A nanobody interface with a VapC family toxin

The target is a bacterial VapC family toxin from a type II toxin-antitoxin system: MSVCLDAFALLAWLQNEPGAELVEDALERAAREDIFHCFLSVINLGEVYYRLLRLRGSDEADGFWEEARKGILPVTLITPTPTRVRQAARLKANYPIAYADAFAVQLAQERQVPLLTGDPELKVLEQAKVLALAWLTPY

The starting binder is a nanobody (VHH) of 120 residues: QLQLVESGGGLVQPGGSLRLSCEASGFTFRISAMGWYRQAPGKQRELVAYITLDGGTKYADSVKGRFTISRDNAKNTVYLQMNSLRPEDTAIYYCAKVFGYIQTEGNAYWGKGTPVTVSS

Predicted starting complex, target first:
């Protein structure tokens, strides 16, 4: 089953934090199997980019951006259309989550796939049965 | 099973050149950042060069302009071209698969190493 990534998951993988191996396994599967996708909203890619820019500087951040955009990093990038924005905004209005996280949640709902995350902020959505979450570490 | 097999080391005169190779297996090479590290006798292992998925590179200051890291995804192989070698480049050179993307101390799987000796 395909998965959706949020910025938390991708940053954990980038930095080899706890749970990074689950993200790497998903990326490896997406690289091997044409029907398996790691969906990623461009909003969340931008979130990873600015954090990487702050942490490592422009050369590394720009290199990573191009690897994702070109499909060398095997993520399926999803553009935030007006319909997707409105759906994410409804999620933000109804739940105490960051707006950027609402785009990851919206995308996982749209694609009917689990959201792979370690962000404890999203626990409220699991409790409300808003979507399926796949946790990077035991919560 | 992760495997990294280094080759190409040896004895070389100062000013000479060597090309190290590292053949990888047991993981998806094309989405893995790779590196070369070295360890001289009595010293800690240090980063020499690092390469990203699309060929972005970083080098230790001591080797910039003399060493070139590259990769061939079709052959699951990473290379280190070492030019203008100096006696202080003498070390065991280790190929590394970086876990995740960002190279940090302790987040890599290491090969067995290939010794390089630079002396007259």
């Amino acid at each position: 089953m395909s998965v959706c990534l949020d910025a938390f998951a991708l940053l954990a993988w980038l930095q080899n934090e706890p749970g990074a191996e689950l993200v790497e396994d998903a990326l490896e599967r997406a690289a091997r199997e044409d029907i398996f996708h790691c969906f990623l909203s461009v909003i969340n890619l931008g979130e990873v980019y600015y954090r990487l820019l702050r942490l490592r500087g422009s050369d590394e951040a720009d290199g990573f951006w191009e690897e994702a955009r070109k499909g060398i990093l095997p993520v399926t990038l999803i553009t935030p259309t007006p319909t997707r924005v409105r759906q994410a905004a409804r999620l933000k209005a109804n739940y105490p989550i960051a707006y950027a996280d609402a785009f990851a949640v919206q995308l996982a709902q749209e694609r009917q796939v689990p959201l792979l995350t370690g962000d404890p902020e999203l626990k409220v959505l699991e409790q409300a049965k808003v979507l399926a979450l796949a946790w990077l570490t035991p919560y | 099973q992760l495997q990294l097999v280094e080759s190409g080391g040896g004895l070389v005169q100062p000013g000479g050149s060597l090309r190290l190779s590292c053949e990888a297996s047991g993981f998806t090479f094309r989405i893995s950042a790779m590196g070369w590290y070295r360890q001289a006798p009595g010293k800690q292992r240090e980063l020499v060069a690092y390469i990203t998925l699309d060929g972005g590179t970083k080098y230790a200051d001591s080797v910039k302009g003399r060493f070139t890291i590259s990769r061939d995804n079709a052959k699951n192989t990473v290379y280190l071209q070492m030019n203008s070698l100096r006696p202080e480049d003498t070390a065991i050179y280790y190929c590394a698969k970086v876990f995740g993307y960002i190279q940090t101390e302790g987040n890599a799987y290491w090969g067995k190493g290939t010794p390089v000796t630079v002396s007259s």

The site is largely helical. It combines nonpolar target residues, including W13, L14, L27, F64, I72, L73 and P74, with the glutamates E24, E28, E60 and E67. The binder's CDR1 lies against target L27, E28, A31 and P74, its CDR2 meets target E67 and the loop that follows, and its CDR3 gathers around target L14. Numbering is sequential along each chain and follows no antibody scheme.

All structures and binding effects described here are computed predictions, not experimental measurements. Each mutant is made from, and compared with, the best design so far, called the template. Mutations are always in the binder.

Mutant 1. D54G removes a CDR2 aspartate that touches target E67 and I72, forms a salt bridge with target K70, and hydrogen-bonds to E67 through its backbone. The prediction is that D54G strengthens binding, and this mutant becomes the template. G54 keeps only the backbone bond, while binder L53 loses its own backbone bond and packing with target E67. The contacts alone do not explain the gain, but relief of crowding, or of repulsion between neighbouring carboxylates, may outweigh the losses.

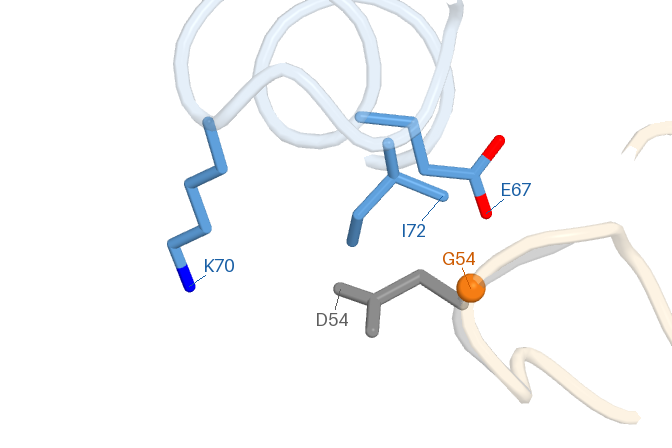
D54G beside target E67, K70 and I72, with the old side chain in gray, the new residue in orange and the target's residues in blue. The close-ups each come from a single predicted structure, whose polar contacts are dashed; some don't hold up in repeat predictions, and the text doesn't count them.

Mutant 2. F99Y adds a hydroxyl to a CDR3 ring that rests against target N16. In the modelled complex, this mutant binds about as favorably as the template, which stays unchanged. Y99 makes the same contact, and its hydroxyl appears to find no partner.

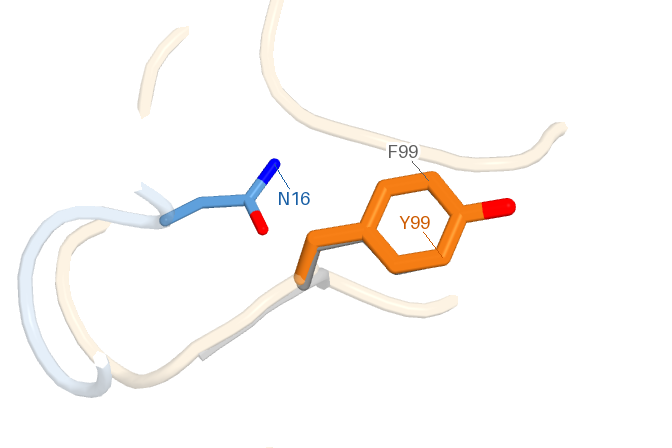
F99Y beside target N16.

Mutant 3. F99K replaces the same ring at target N16 with a flexible, positively charged chain. The substitution is predicted to enhance affinity and is carried forward. K99 still lies against N16 and forms no new salt bridge. Lysine may suit this polar neighbour, and the generally acidic site, better than either aromatic ring does.

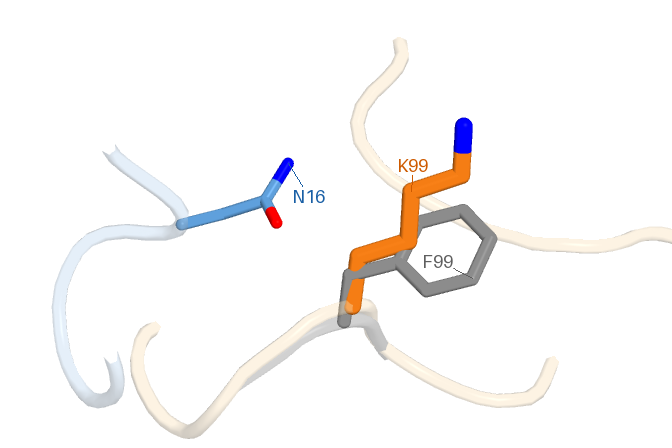
F99K beside target N16.

Mutant 4. T28Q, I31V and G100R are made together. In CDR1, T28 touches target E28 and makes a backbone hydrogen bond to it, while I31 sits against target L27, E28 and P74. In CDR3, G100 only grazes target W13, L14 and E24. Once these mutations are made, the binder is expected to grip far more loosely than the template does. The pose shifts: Q28 hydrogen-bonds to target D25, V31 exchanges target P74 for E24, and R100 forms a salt bridge with target E67. Binder R30 and G54 lose their hydrogen bonds, and binder Y101 leaves target W13. The new contacts seem a poor trade for the old arrangement, though no single mutation can be blamed.

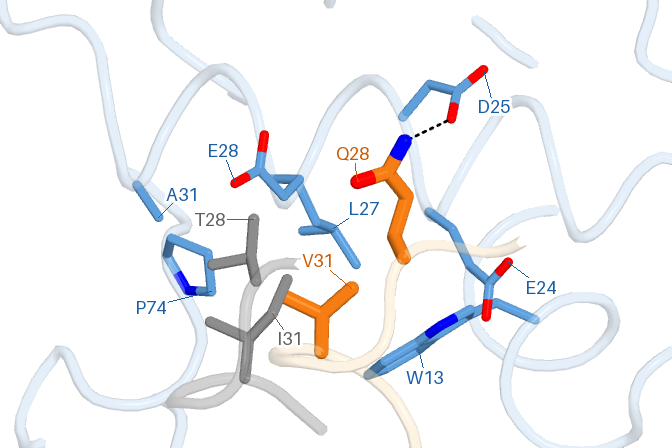
I31V and T28Q among target W13, E24, D25, L27, E28, A31 and P74.

Mutant 5. L53H puts an imidazole in place of the CDR2 leucine that touches target L73. For this mutant, the computed strength of binding shrinks sharply. H53 makes only glancing contact with target W13, E67, I72 and L73. A flat, polar ring probably cannot reproduce the fit of one leucine against another.

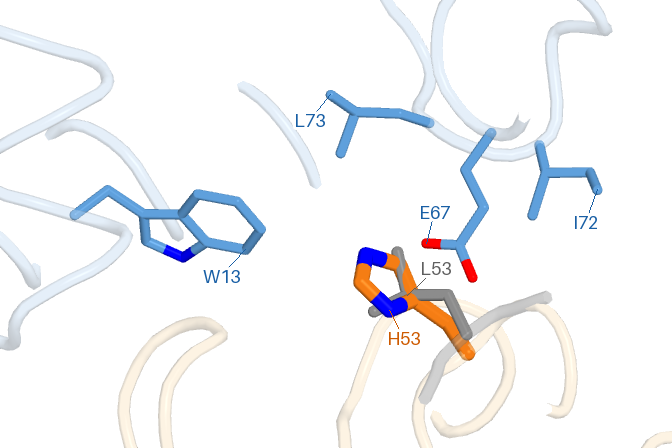
L53H near target W13, E67, I72 and L73.

Mutant 6. T52I replaces a CDR2 threonine that hydrogen-bonds to target E67. Applied to the template, it strongly disfavors predicted binding. I52 touches E67 without bonding to it, although binder L53 regains its backbone bond to that glutamate. The likely cost is that a carboxylate loses a hydroxyl partner and is covered by hydrocarbon instead.

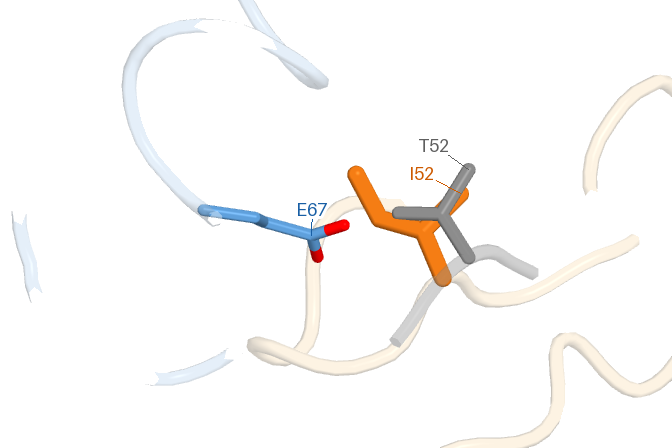
T52I beside target E67.

Mutant 7. Y101P alters a CDR3 tyrosine that lies against target W13, L14, F64 and E67, with a side-chain hydrogen bond to E67 and a backbone-to-backbone bond with L14. The expectation is that Y101P greatly weakens binding. P101 touches only target W13 and L14, and binder T28 loses its backbone bond to target E28. Proline has no backbone NH, aromatic ring or hydroxyl, which plausibly accounts for the loss of both the tyrosine's bonds and its reach.

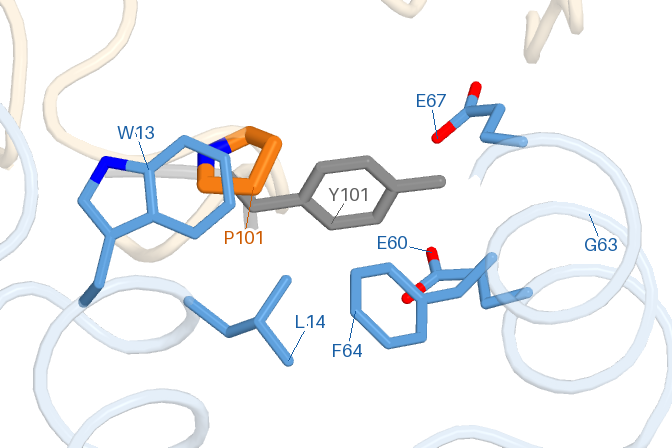
Y101P among target W13, L14, F64 and E67.

Mutant 8. G56S, K99E and Y101F change a CDR2 glycine with no lasting target contact, the lysine at target N16, and the tyrosine whose hydroxyl bonds to target E67. In simulations of the complex, this mutant binds far less favorably than the template. No reliable binding geometry emerges, so its contacts cannot be described. An added negative charge at an acidic site and the missing hydroxyl are both plausible causes, but neither is separated from the other or from G56S.

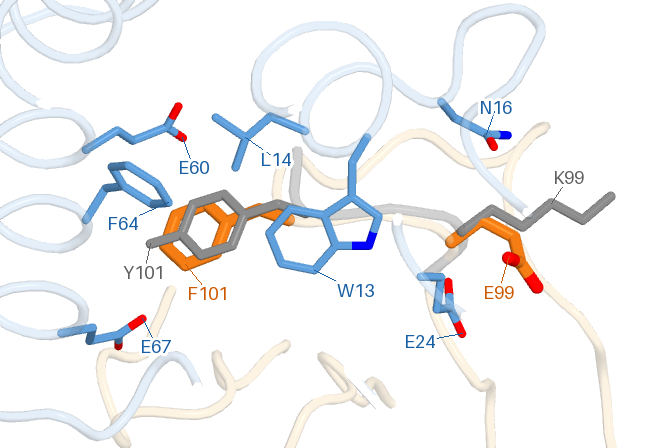
Y101F and K99E with target W13, L14, N16, E24, E60, F64 and E67.

Mutant 9. T104S removes a methyl group from a CDR3 residue that has no persistent contact with the target. The substitution is computed to be roughly neutral with respect to affinity and is not retained. S104 is equally unengaged, which probably explains the indifference.

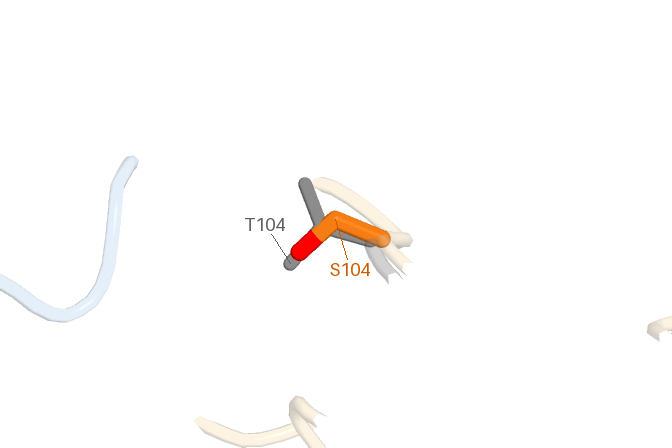
T104S, with no target residue near enough to be drawn.

Mutant 10. G54I places a branched side chain on the glycine whose backbone hydrogen-bonds to target E67. With this mutation, the modelled binder holds the target far more loosely than the template does. Yet I54 keeps the bond and touches target E66, E67 and I72, and binder L53 recovers its backbone bond and packing with E67. Since both aspartate and isoleucine make more contacts than glycine and fare worse, the position may need glycine's small size or backbone freedom.

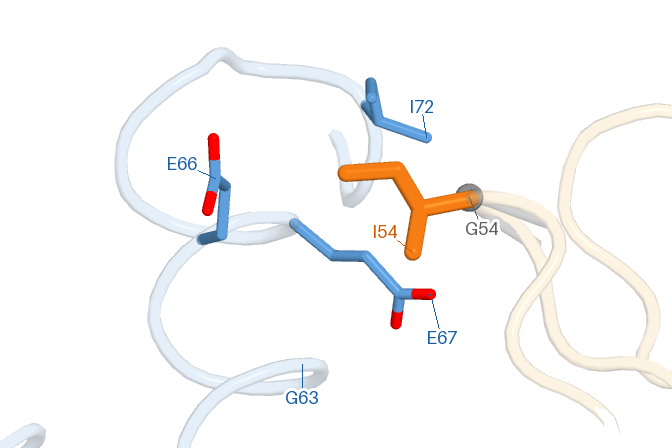
G54I beside target G63, E66, E67 and I72.

Mutant 11. T28R replaces the threonine that touches target E28 and makes a backbone hydrogen bond to it. For this mutant, the predicted strength of binding falls steeply. R28 still touches E28, but the backbone bond is gone and no salt bridge forms. Binder R30 also loses its packing against target A31. The long side chain may unseat CDR1, and a nearby opposite charge does not guarantee an ion pair.

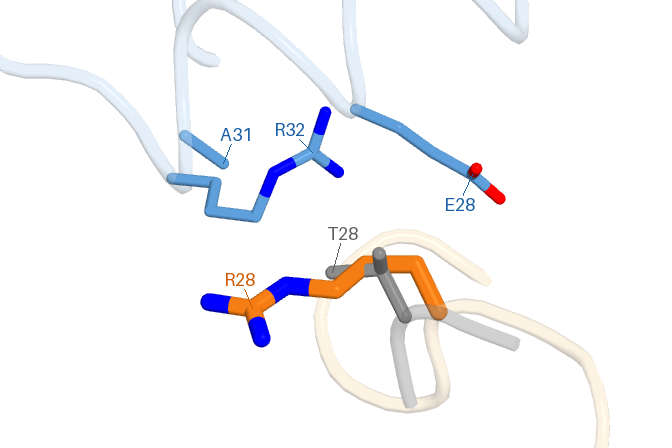
T28R beside target E28, A31 and R32.

Mutant 12. T28I, I31F and Y101G alter the threonine at target E28, the isoleucine at target L27, E28 and P74, and the tyrosine spanning target W13, L14, F64 and E67. Applied to the template, they are predicted to disfavor binding heavily. I28 lacks the backbone bond to target E28, F31 trades that glutamate for target W13 and E24, and G101 makes only a backbone bond with target W13. Binder K58 loses a salt bridge with target E60, and binder I102 leaves target L52. Removal of the tyrosine is a likely contributor, given Y101P, but its share is not isolated.

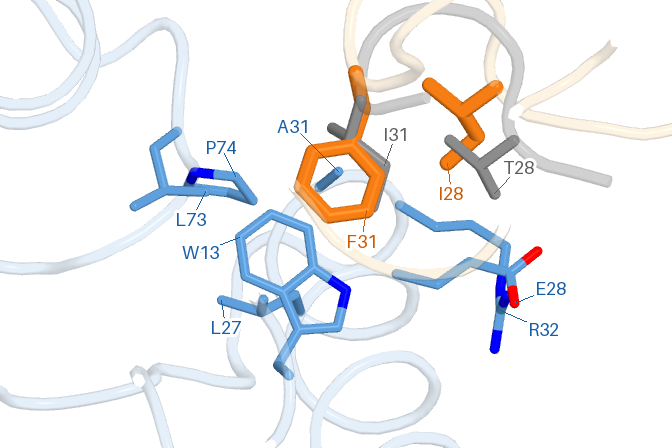
I31F and T28I among target W13, L27, E28, A31, R32, L73 and P74.

Mutant 13. Y101M substitutes a flexible, nonpolar chain for the ring that touches target W13, L14, F64 and E67. The prediction is that it weakens binding markedly. M101 preserves the contacts with target W13 and L14, including the backbone bond, but engages neither F64 nor E67. Binder L53 gains packing against target E67 and I72. Keeping the backbone bond, which proline cannot do, apparently does not make up for the missing phenol.

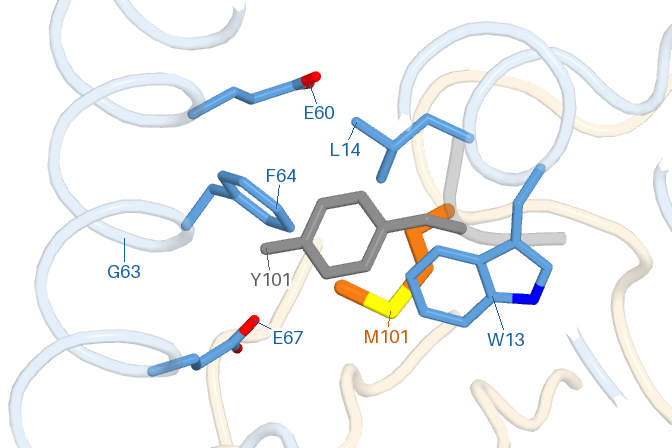
Y101M among target W13, L14, F64 and E67.

Mutant 14. G100N adds an amide side chain where glycine brushes target W13, L14 and E24. In the computed complex, this mutant binds less favorably than the template. N100 touches target Q15 and hydrogen-bonds to its backbone, and binder Y50 gains bonds to target R56 and E60. Binder Y101, however, loses its hold on target F64 and E67. A side chain at binder position 100 may displace the adjacent tyrosine, which is also disturbed in the mutant containing G100R.

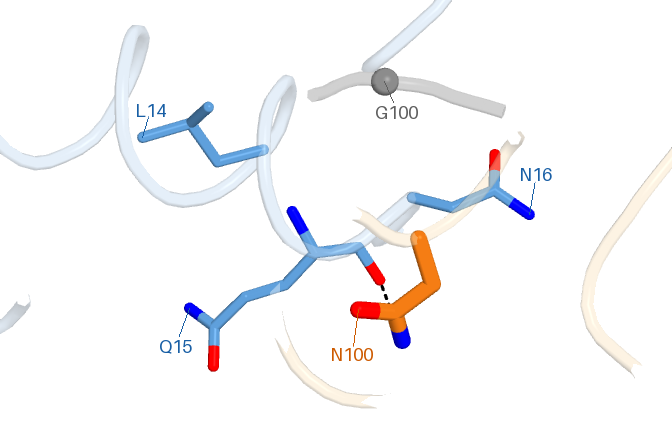
G100N near target L14, Q15 and N16, with the old binder superimposed on the new pose.

Mutant 15. T28V, A33V and E105A are combined. T28 has packing and a backbone bond with target E28, whereas A33 in CDR1 and E105 in CDR3 have no stable target contact. Together the substitutions enhance predicted affinity, and all three enter the template. V28 keeps the threonine's contacts and adds target R32, while V33 and A105 remain unengaged. Binder Y50 gains a hydrogen bond to target E60, and binder L53 reaches target I72. Valine's resemblance in shape to threonine may preserve the seating of CDR1, and removing a glutamate may ease repulsion from the site, but the credit belongs to the set.

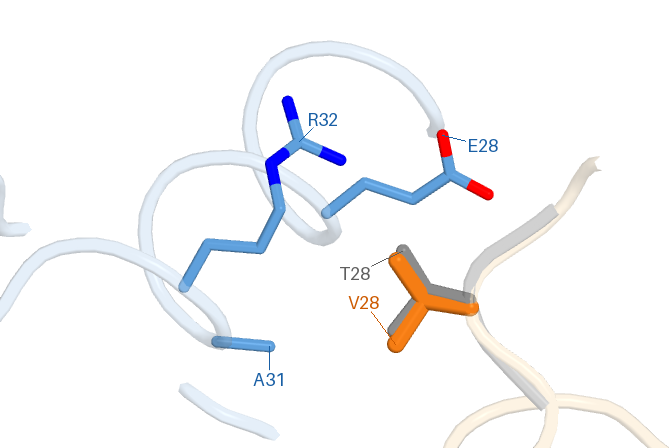
T28V beside target E28, A31 and R32.

Mutant 16. I31D introduces a carboxylate where isoleucine rests against target L27, E28 and P74. Once it is made, the binder is expected to grip much more loosely than the template does. D31 touches only target P74, binder V28 loses its backbone bond to target E28, and binder Y101 loses packing against target E67. Aspartate probably fails twice here, covering the nonpolar surface poorly and repelling the nearby glutamate.

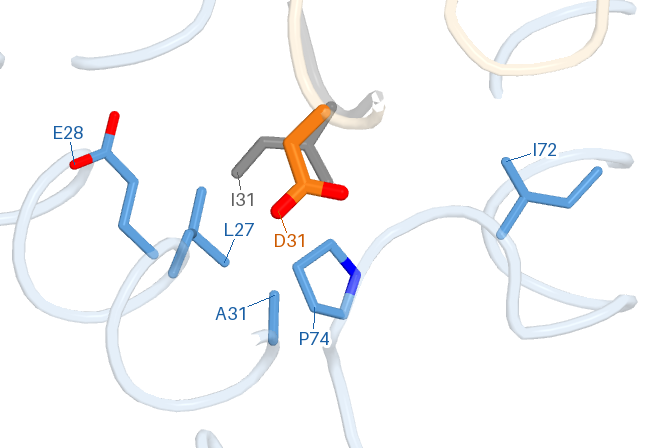
I31D among target L27, E28, A31, I72 and P74.

Mutant 17. Y101M is made in the current template, where the tyrosine still spans target W13, L14, F64 and E67. For this mutant, the modelled strength of binding shrinks greatly. M101 now reaches target F64 as well as W13 and L14 and keeps the backbone bond, but it misses E67, and binder I102 loses target L52. The two methionine mutants together suggest that nonpolar contact alone cannot replace a rigid ring that presents a hydroxyl to target E67.

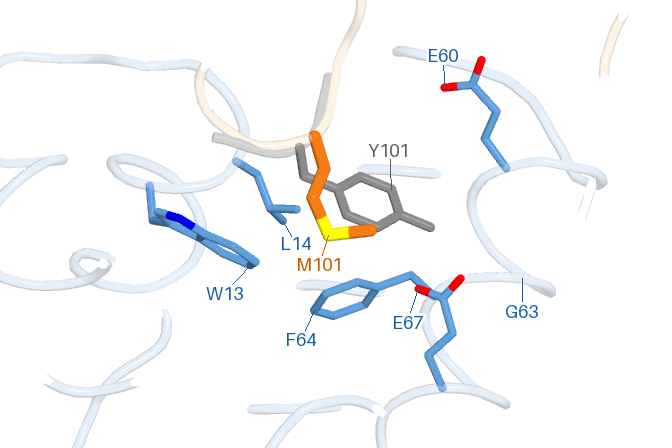
Y101M in the later template, among target W13, L14, F64 and E67.

The best design of the series is mutant 15, which carries T28V, A33V, D54G, F99K and E105A: QLQLVESGGGLVQPGGSLRLSCEASGFVFRISVMGWYRQAPGKQRELVAYITLGGGTKYADSVKGRFTISRDNAKNTVYLQMNSLRPEDTAIYYCAKVKGYIQTAGNAYWGKGTPVTVSS

It is predicted to bind far better than the starting nanobody, and its interface is modelled with confidence.

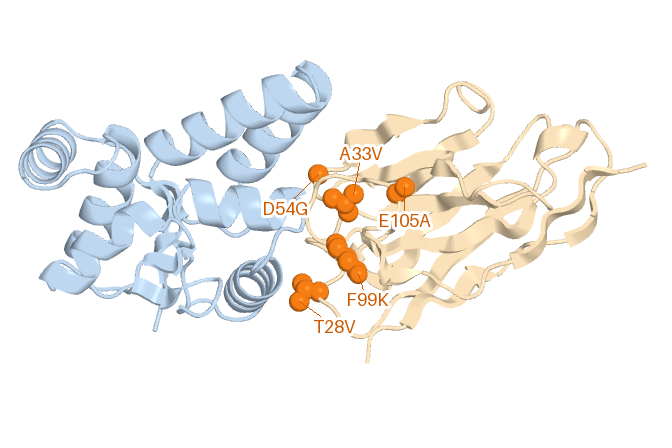
The whole final complex, with the target in pale blue, the binder in pale orange and the side chains that differ from the start as orange spheres.

Against this target, the predictions favor a binder that covers the nonpolar patches while supplying hydrogen bonds to target E67. Binder Y101 does both, and no replacement tried matches it. In CDR2, the preference is for a hydroxyl at 52, leucine at 53 against target I72 and L73, and glycine at 54. In CDR1, it is for isoleucine at 31 against target L27 and P74, and a compact valine or threonine at 28 that preserves the backbone bond to target E28. In CDR3, lysine is favored over an aromatic ring at 99, and glycine is favored at 100. Binder R30, Y50, K97 and I102 also carry the modelled interface, at target A31, E60, E24 and L14 respectively, although no alternatives are tested there.

The predictions argue against polar replacements at binder positions 31 and 53, loss of the hydroxyl at 52, long side chains at 28, and added bulk at 54 or 100. More tentatively, they discourage negative charge near this acidic site. Extra contacts are not favored in themselves, especially when they disturb the seating of CDR1 or binder Y101.